Substitutions in a minibinder against methionine sulfoxide reductase MsrB

The chemical problem at this site on peptide methionine sulfoxide reductase MsrB was to cover a surface built mostly from loops, where nonpolar side chains, exposed backbone and charged groups lie close together. A binder has to bury the first kind without leaving the other two short of partners. All structures and outcomes here came from a prediction model, so real binding may differ.

Target sequence: MSGETPSNEWRERLTKEQFRVCREGGTEAPFTGALLHNEEKGVYQCVCCHKPLFTSDTKFNSGCGWPSFDKSLPDSIRYLKDQSHGMIRTEIRCAYCDSHLGHVFDDGPTETGTRYCVNSVSLDFEKDSQ

Starting binder, 94 residues: QAFNFEEIKKNGKTPEKLAKLFREILKAMPPKLSDKKEQKAVDLFLKALKEKGNYTIVDVLKILKEVLEQIGLPPSRIQMAEDILLYFLERIFQ

Modelled complex:
Amino acid sequence: MSGETPSNEWRERLTKEQFRVCREGGTEAPFTGALLHNEEKGVYQCVCCHKPLFTSDTKFNSGCGWPSFDKSLPDSIRYLKDQSHGMIRTEIRCAYCDSHLGHVFDDGPTETGTRYCVNSVSLDFEKDSQ
Amino acid sequence: QAFNFEEIKKNGKTPEKLAKLFREILKAMPPKLSDKKEQKAVDLFLKALKEKGNYTIVDVLKILKEVLEQIGLPPSRIQMAEDILLYFLERIFQ
Repeated sequence: MSGETPSNEWRERLTKEQFRVCREGGTEAPFTGALLHNEEKGVYQCVCCHKPLFTSDTKFNSGCGWPSFDKSLPDSIRYLKDQSHGMIRTEIRCAYCDSHLGHVFDDGPTETGTRYCVNSVSLDFEKDSQ
Repeated sequence: QAFNFEEIKKNGKTPEKLAKLFREILKAMPPKLSDKKEQKAVDLFLKALKEKGNYTIVDVLKILKEVLEQIGLPPSRIQMAEDILLYFLERIFQ
């Protein structure tokens, strides 16, 4: 029994899929995310705490099946080593609420050399009004 | 969507079913391979799985990487294929 964990509060606030990905570390099915092909100008926020994580000008089409960004906003991302399944990857989480976001790689095609590979369900998009 | 999640989860563990999934992943990813190169990759993957016999998720991912290296995909494309295949393998081997 662990009713004292933050997960009970998150379970009430998030959809089942948001919770599975953001709080339990699951992965969204490739090519299905609502924001995968979004090209509108705006800000991608953590779906859990609504803090800004990425801006639309850093989004690019990688073809990997999940939203990709080449740069995060300053101090918005927490990085953790992930050694699961015989792979060495870097997990990324929201620095503010510890929500699982996805992984980051140093194989990016842009000047930053970086590819943040992010579950669409972990993000909420705020479109620019101007 | 290219993937039938329920069918994959129920049926995916045999070499033939994993090879079919691998082909679908190759079709979904850029760059598009020639039909000959795609078939070669699928044949190599299937052969390696059959030769391995009892395989784990780690074994399947290693075979994928070796096959894609042999046909000359760049490391970034191989990583993306590994990530996609891992999503399905976790559901198949559960």

The binder started with its fifth helix across the site. Its S76 and M80 lay near target D107, C64 and R115, its D83 formed a salt bridge with target R89, and its I84 and Y87 covered the region around target P30. Each candidate was compared with the reference, meaning the best design up to that point.

The first candidate changed E to L at position 82 and L to F at position 86, both in the fifth helix, and was predicted to be deleterious. F86 added target M87 to its contact with H85, but L82 only grazed M87, where glutamate had rested. Binder E90 also lost its hydrogen bond to target H85, which the extra nonpolar surface may not have repaid.

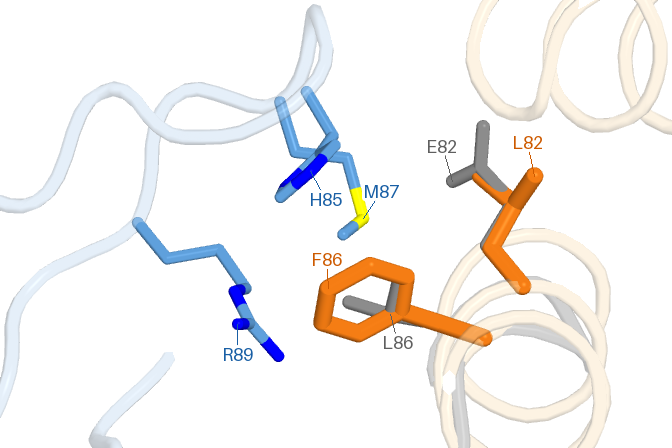
Binder L to F at position 86 and E to L at position 82 near target H85, M87 and R89, with old side chains gray, new ones orange and target residues blue. Throughout, dashed lines are the polar contacts of just the one model drawn; a bond that most other predictions lack is treated as absent in the text.

F to Y at position 5, in the first helix, together with S to M at position 76, was favored by the calculation. F5 had made no steady contact, whereas Y5 lay against target A29, P30 and T32 and hydrogen bonded to the P30 backbone, as its added hydroxyl allows. The longer M76 reached target R115 as well as D107, while binder M80 traded R115 for G63. Either substitution could have supplied the gain, and both entered the reference.

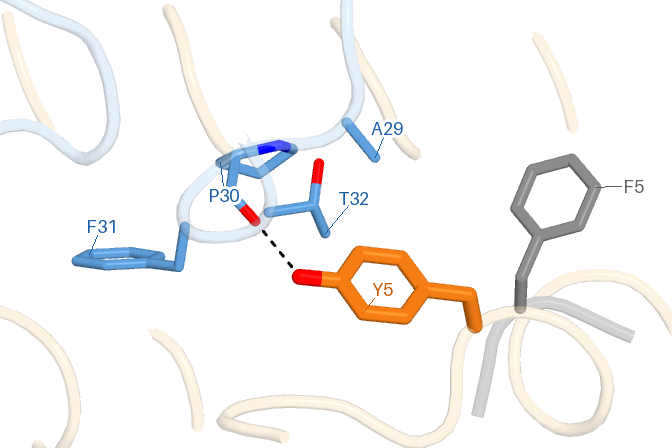
Binder F to Y at position 5, beside target A29, P30, F31 and T32.

Combining M to I at position 76, I to L at position 84 and E to K at position 90 was predicted to be deleterious. Each gave up something on the target: I76 lost R115, L84 kept P30 and W66 but lost F31, and K90 stayed against H85 without the hydrogen bond. The loss at 84 suggested that branching mattered even between isomers, though its cost was not isolated.

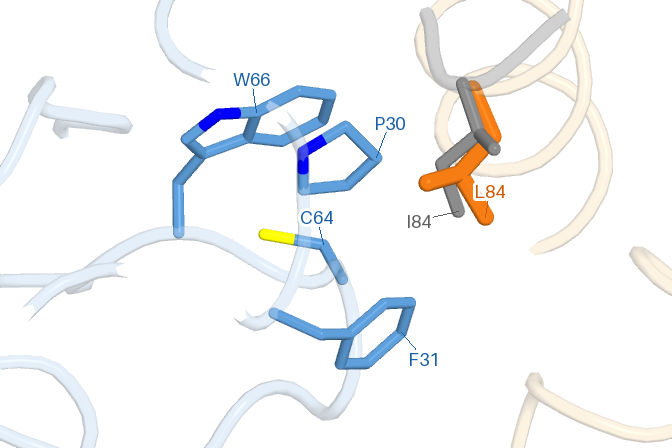
Binder I to L at position 84, with target P30, F31, C64 and W66.

The calculation was indifferent to I to V at position 57, in the fourth helix, paired with Q to Y at position 79, in the fifth. Residue 57 only brushed target H85 in either form. Y79 kept the glutamine's contact with target F105 and added D107, to no evident advantage, so the reference stood.

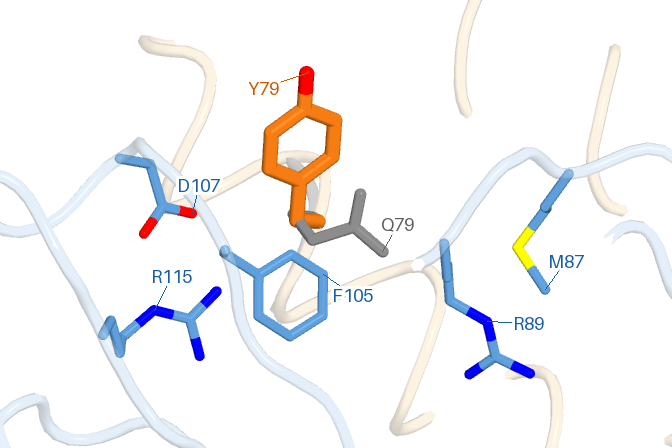
Binder Q to Y at position 79, near target F105, D107 and R115.

L to A at position 61, M to I at position 76 and R to V at position 91 were disfavored together. V91 removed a positive charge from beside target R20, which should ease repulsion, and I76 this time kept both target D107 and R115. In the fourth helix, A61 lost the leucine's light touch on target H85 and M87. Shrinking it may have loosened the binder's own packing, but the contacts gave no clear cause.

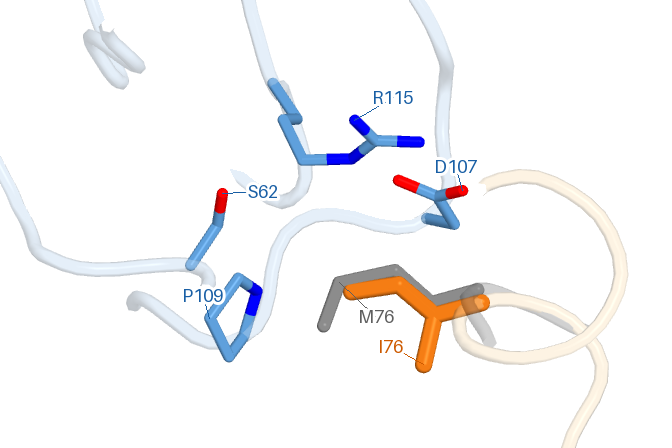
Binder M to I at position 76, among target S62, D107, P109 and R115.

E to R at position 82 with Y to N at position 87 was predicted to be deleterious. R82 still rested on target M87. The tyrosine had covered target T27 through P30, whereas the small asparagine hydrogen bonded to the T27 and E28 backbone and packed only against P30. Binder Y5 also lost its hydrogen bond and its contact with target T32. Polar bonds seemed a poor replacement for a broad ring.

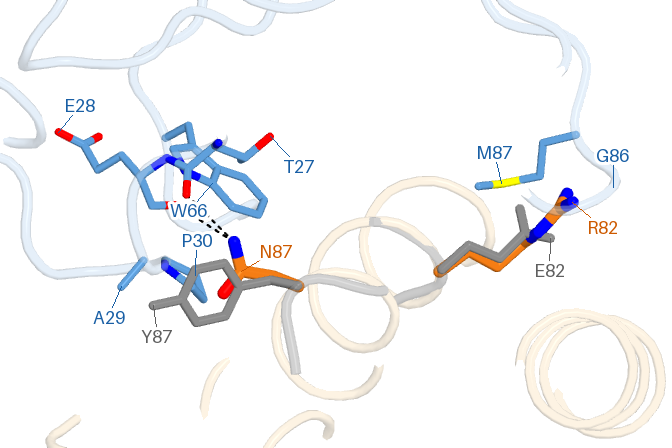
Binder Y to N at position 87 and E to R at position 82, with target T27 through P30, W66 and M87.

The calculation strongly disfavored E to M at position 82 combined with D to R at position 83. M82 preserved the contact with target M87. R83 lay against target W66 and C117, but replaced the salt bridge to R89 with two neighboring positive charges, the likeliest source of the penalty.

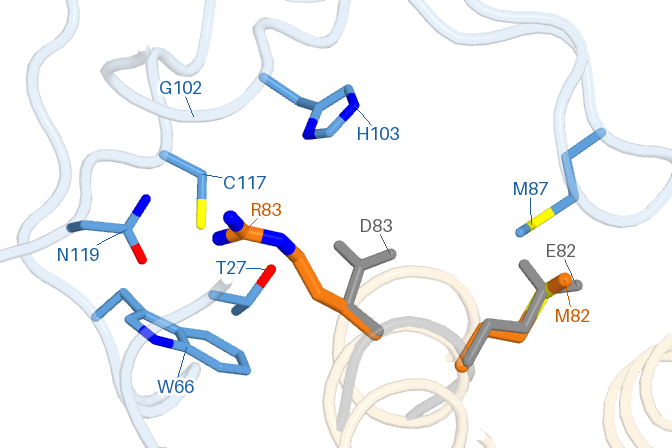
Binder D to R at position 83 and E to M at position 82, near target W66, M87 and C117.

M to Y at position 76 and Y to R at position 87 together were predicted to be strongly deleterious. The model could no longer place the binder with confidence, so no new contacts could be read. Both the methionine on target D107 and R115 and the ring over target T27 through P30 had been replaced, and either change might have been responsible.

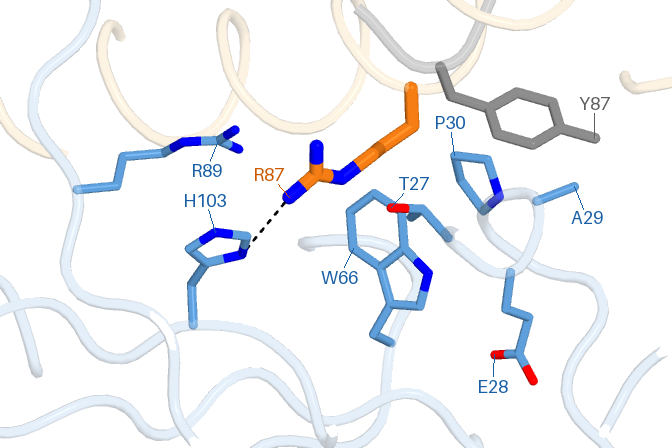
Binder Y to R at position 87, with target T27 through P30 and W66.

D to H at position 83 with F to H at position 88 was heavily disfavored. H83 touched target W66, R89 and F105 and hydrogen bonded to R89, but a mostly neutral histidine cannot reproduce a salt bridge. H88 barely reached target P30, on which phenylalanine had rested. Binder F3 also lost target F31, and binder Y5 lost A29 and its hydrogen bond, so the disturbance extended to the amino terminus.

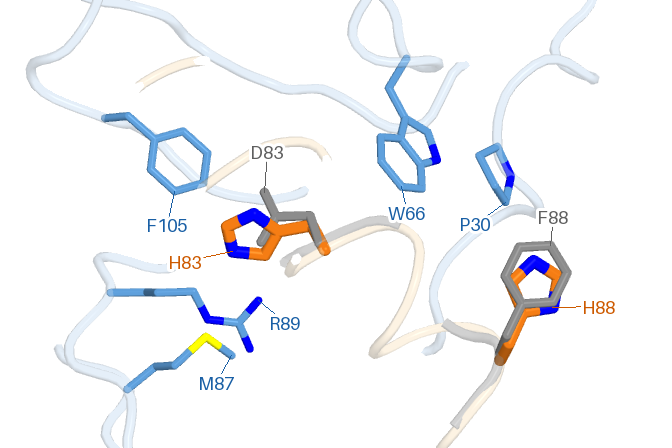
Binder D to H at position 83 and F to H at position 88, near target P30, W66, R89 and F105.

For M to K at position 80 plus Y to W at position 87, the predicted effect was strongly deleterious. W87 retained the contacts with target T27 through P30 and added backbone hydrogen bonds to T27 and E28. K80 left target G63, hydrogen bonded to the S62 backbone and lay against C64 and R115. A positive charge confined beside that arginine was a plausible liability.

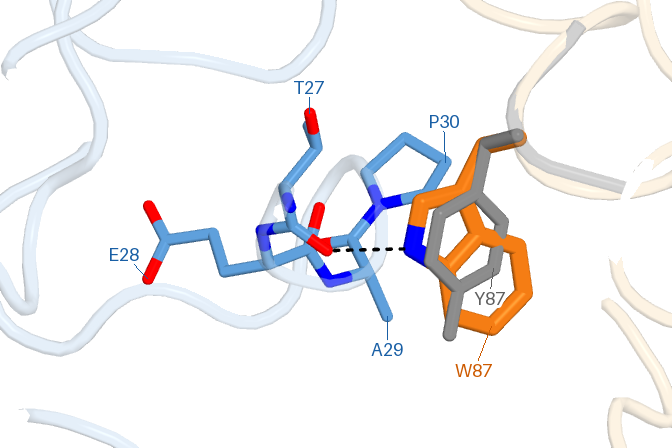
Binder Y to W at position 87, over target T27, E28, A29 and P30.

I to D at position 57, M to A at position 76 and Q to E at position 79 were strongly disfavored as a set. D57 gained a hydrogen bond to target H85, but the short A76 lost R115. E79 left target F105 and brought a negative charge close to D107. Repulsion and lost packing probably outweighed the new bond.

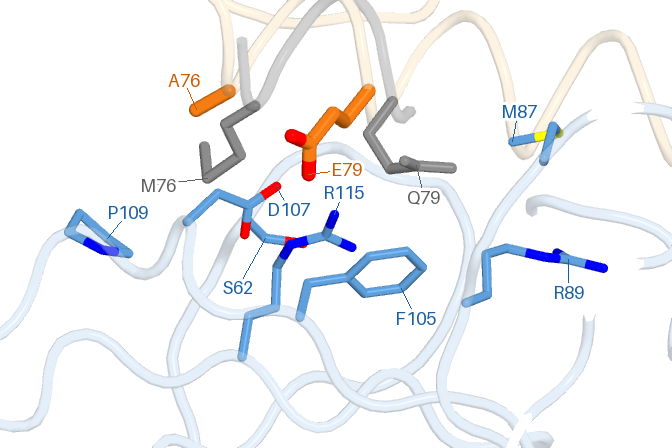
Binder Q to E at position 79 and M to A at position 76, near target F105, D107 and R115.

M to I at position 29, M to S at position 80 and Y to W at position 87 were predicted to be beneficial. I29, in a binder loop, lightly touched target F31 and G63, where methionine had made no steady contact. S80 kept target C64 but not G63, and binder M76 now reached C64 too, perhaps using the vacated space. W87 covered target T27 through P30 and hydrogen bonded to the T27 backbone, as its indole NH permits. Tryptophan had also accompanied K80, so the opposite outcomes pointed to positions 80 and 29 without proving that W87 itself helped. All three substitutions joined the reference.

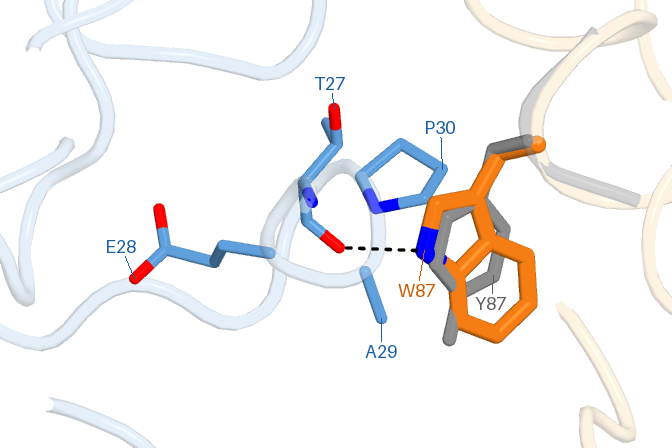
Binder Y to W at position 87, against target T27, E28, A29 and P30.

V to P at position 58 and Q to E at position 70, both in the fourth helix, were predicted to be neutral and were not retained. P58 kept target H85 and lost G86, while binder L61 settled against target M87, possibly compensating. Residue 70 had no steady target contact in either form.

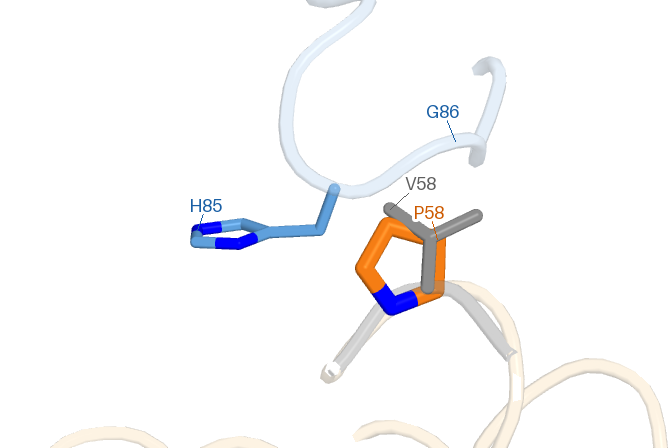
Binder V to P at position 58, beside target H85 and G86.

The calculation strongly disfavored M to R at position 76, S to G at position 80 and L to K at position 86. R76 hydrogen bonded to the target D107 backbone and touched P109, but abandoned S62, C64 and R115. G80 hardly reached target C64, and glycine tends to destabilize helices. K86 put a positive charge near target R89, and binder R77 lost its hydrogen bond to target S62. Any of these could have contributed.

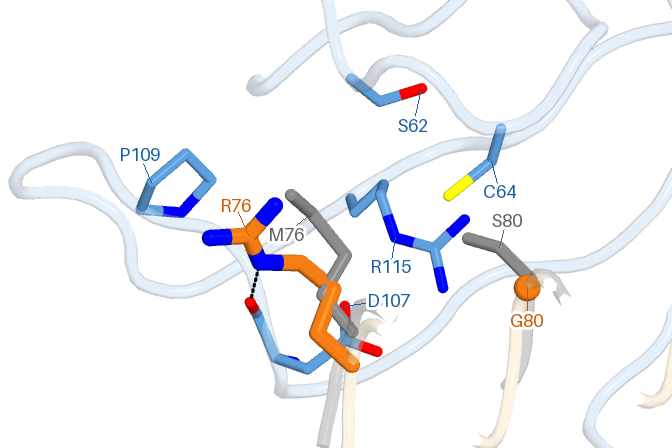
Binder M to R at position 76 and S to G at position 80, with target S62, C64, D107, P109 and R115.

F to M at position 3, A to I at position 28 and L to Q at position 86 were predicted to be deleterious. Q86 kept target H85, added M87 and hydrogen bonded to R89, and I28, in the second helix, stayed on target F31. However, M3 lost the phenylalanine's contact with F31, and binder A2 came away too. Uncovering that aromatic side chain may have cost more than Q86 offered.

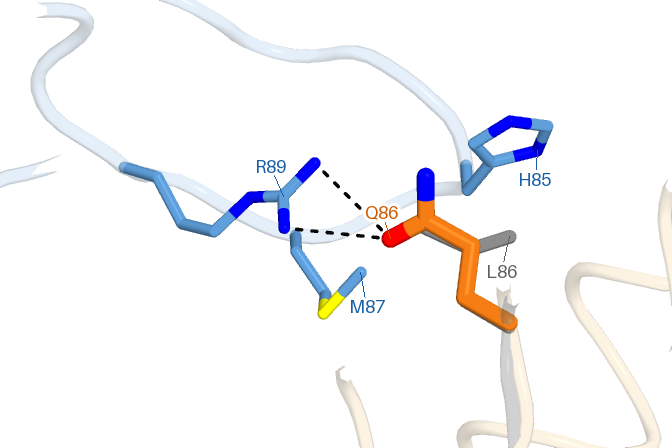
Binder L to Q at position 86, near target H85, M87 and R89.

V to P at position 58, M to Q at position 76 and R to A at position 77 came out neutral in the calculation. P58 again kept only target H85. A77 lost the arginine's hydrogen bond to the target S62 backbone, but Q76 supplied one while retaining D107 and R115, though not C64. That handover may explain the tolerance. The reference was unchanged.

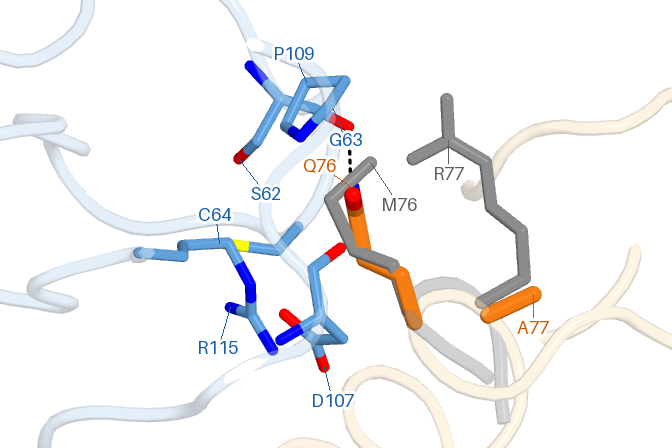
Binder M to Q at position 76 and R to A at position 77, near target S62, C64, D107 and R115.

A to P at position 2 with N to D at position 4, in the amino-terminal loop, was predicted to be neutral. Proline rested on target F31 as alanine had, and residue 4 stayed clear of the target, so neither was adopted.

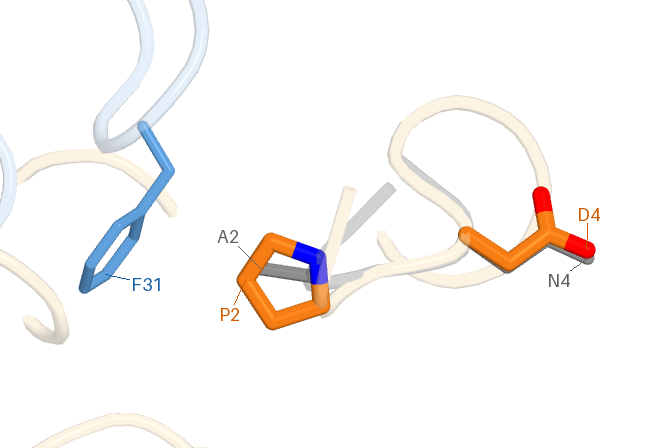
Binder A to P at position 2 and N to D at position 4, with target F31.

N to D at position 54, in a loop, and V to P at position 58 were neither favored nor disfavored. Residue 54 made no steady contact before or after. P58 again gave up target G86 as binder L61 gained target M87, apparently an even exchange.

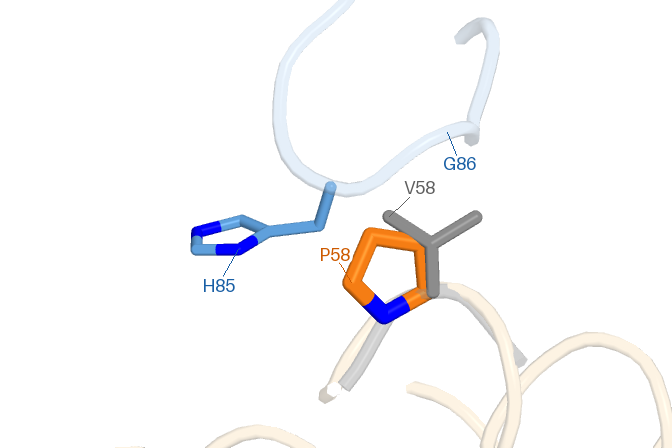
Binder V to P at position 58, next to target H85 and G86.

D to K at position 35, in the third helix, N to E at position 54 and V to P at position 58 were predicted to be neutral together. P58 behaved as before. Positions 35 and 54 lay off the interface, which probably explained why their charges mattered little, and the reference stood.

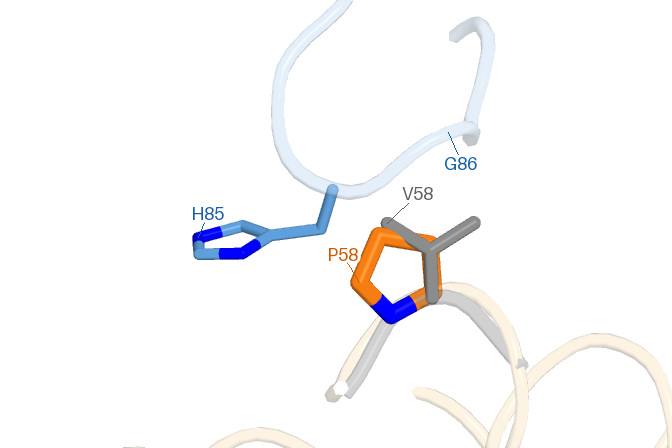
Binder V to P at position 58, shown with target H85 and G86.

The best design overall carried Y5, I29, M76, S80 and W87. It was favored over the start, and its interface was predicted with confidence.

Final binder: QAFNYEEIKKNGKTPEKLAKLFREILKAIPPKLSDKKEQKAVDLFLKALKEKGNYTIVDVLKILKEVLEQIGLPPMRIQSAEDILLWFLERIFQ

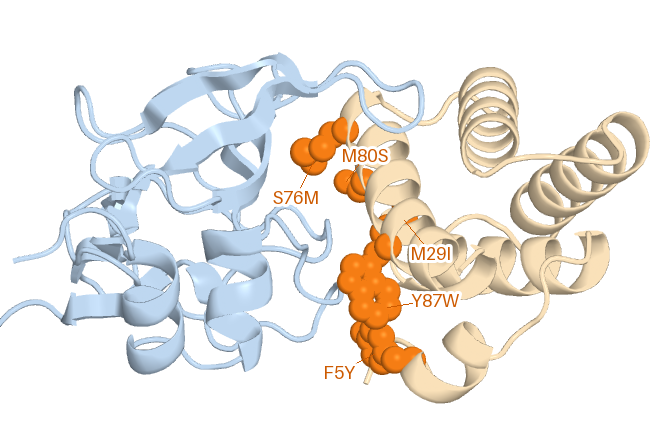
The final complex, with the target pale blue, the binder pale orange and side chains that differ from the start as orange spheres.

Taken together, the predictions favored a fifth helix anchored by an aspartate at 83 against target R89, an isoleucine at 84 on target P30, F31 and W66, and a broad aromatic at 87 over target T27 through P30. Binder F3, Y5 and F88 completed the cover around target P30 and F31, and binder E90 hydrogen bonded to target H85. Near target C64 and R115, they favored a long, flexible, uncharged side chain at 76, with serine at 80. Since substitutions came in groups, these preferences remained inferences. The patterns to avoid were positive charge at 80, 83 or 86 near the target's arginines, negative charge at 79 beside target D107, and giving up the aromatic cover, even in exchange for new hydrogen bonds.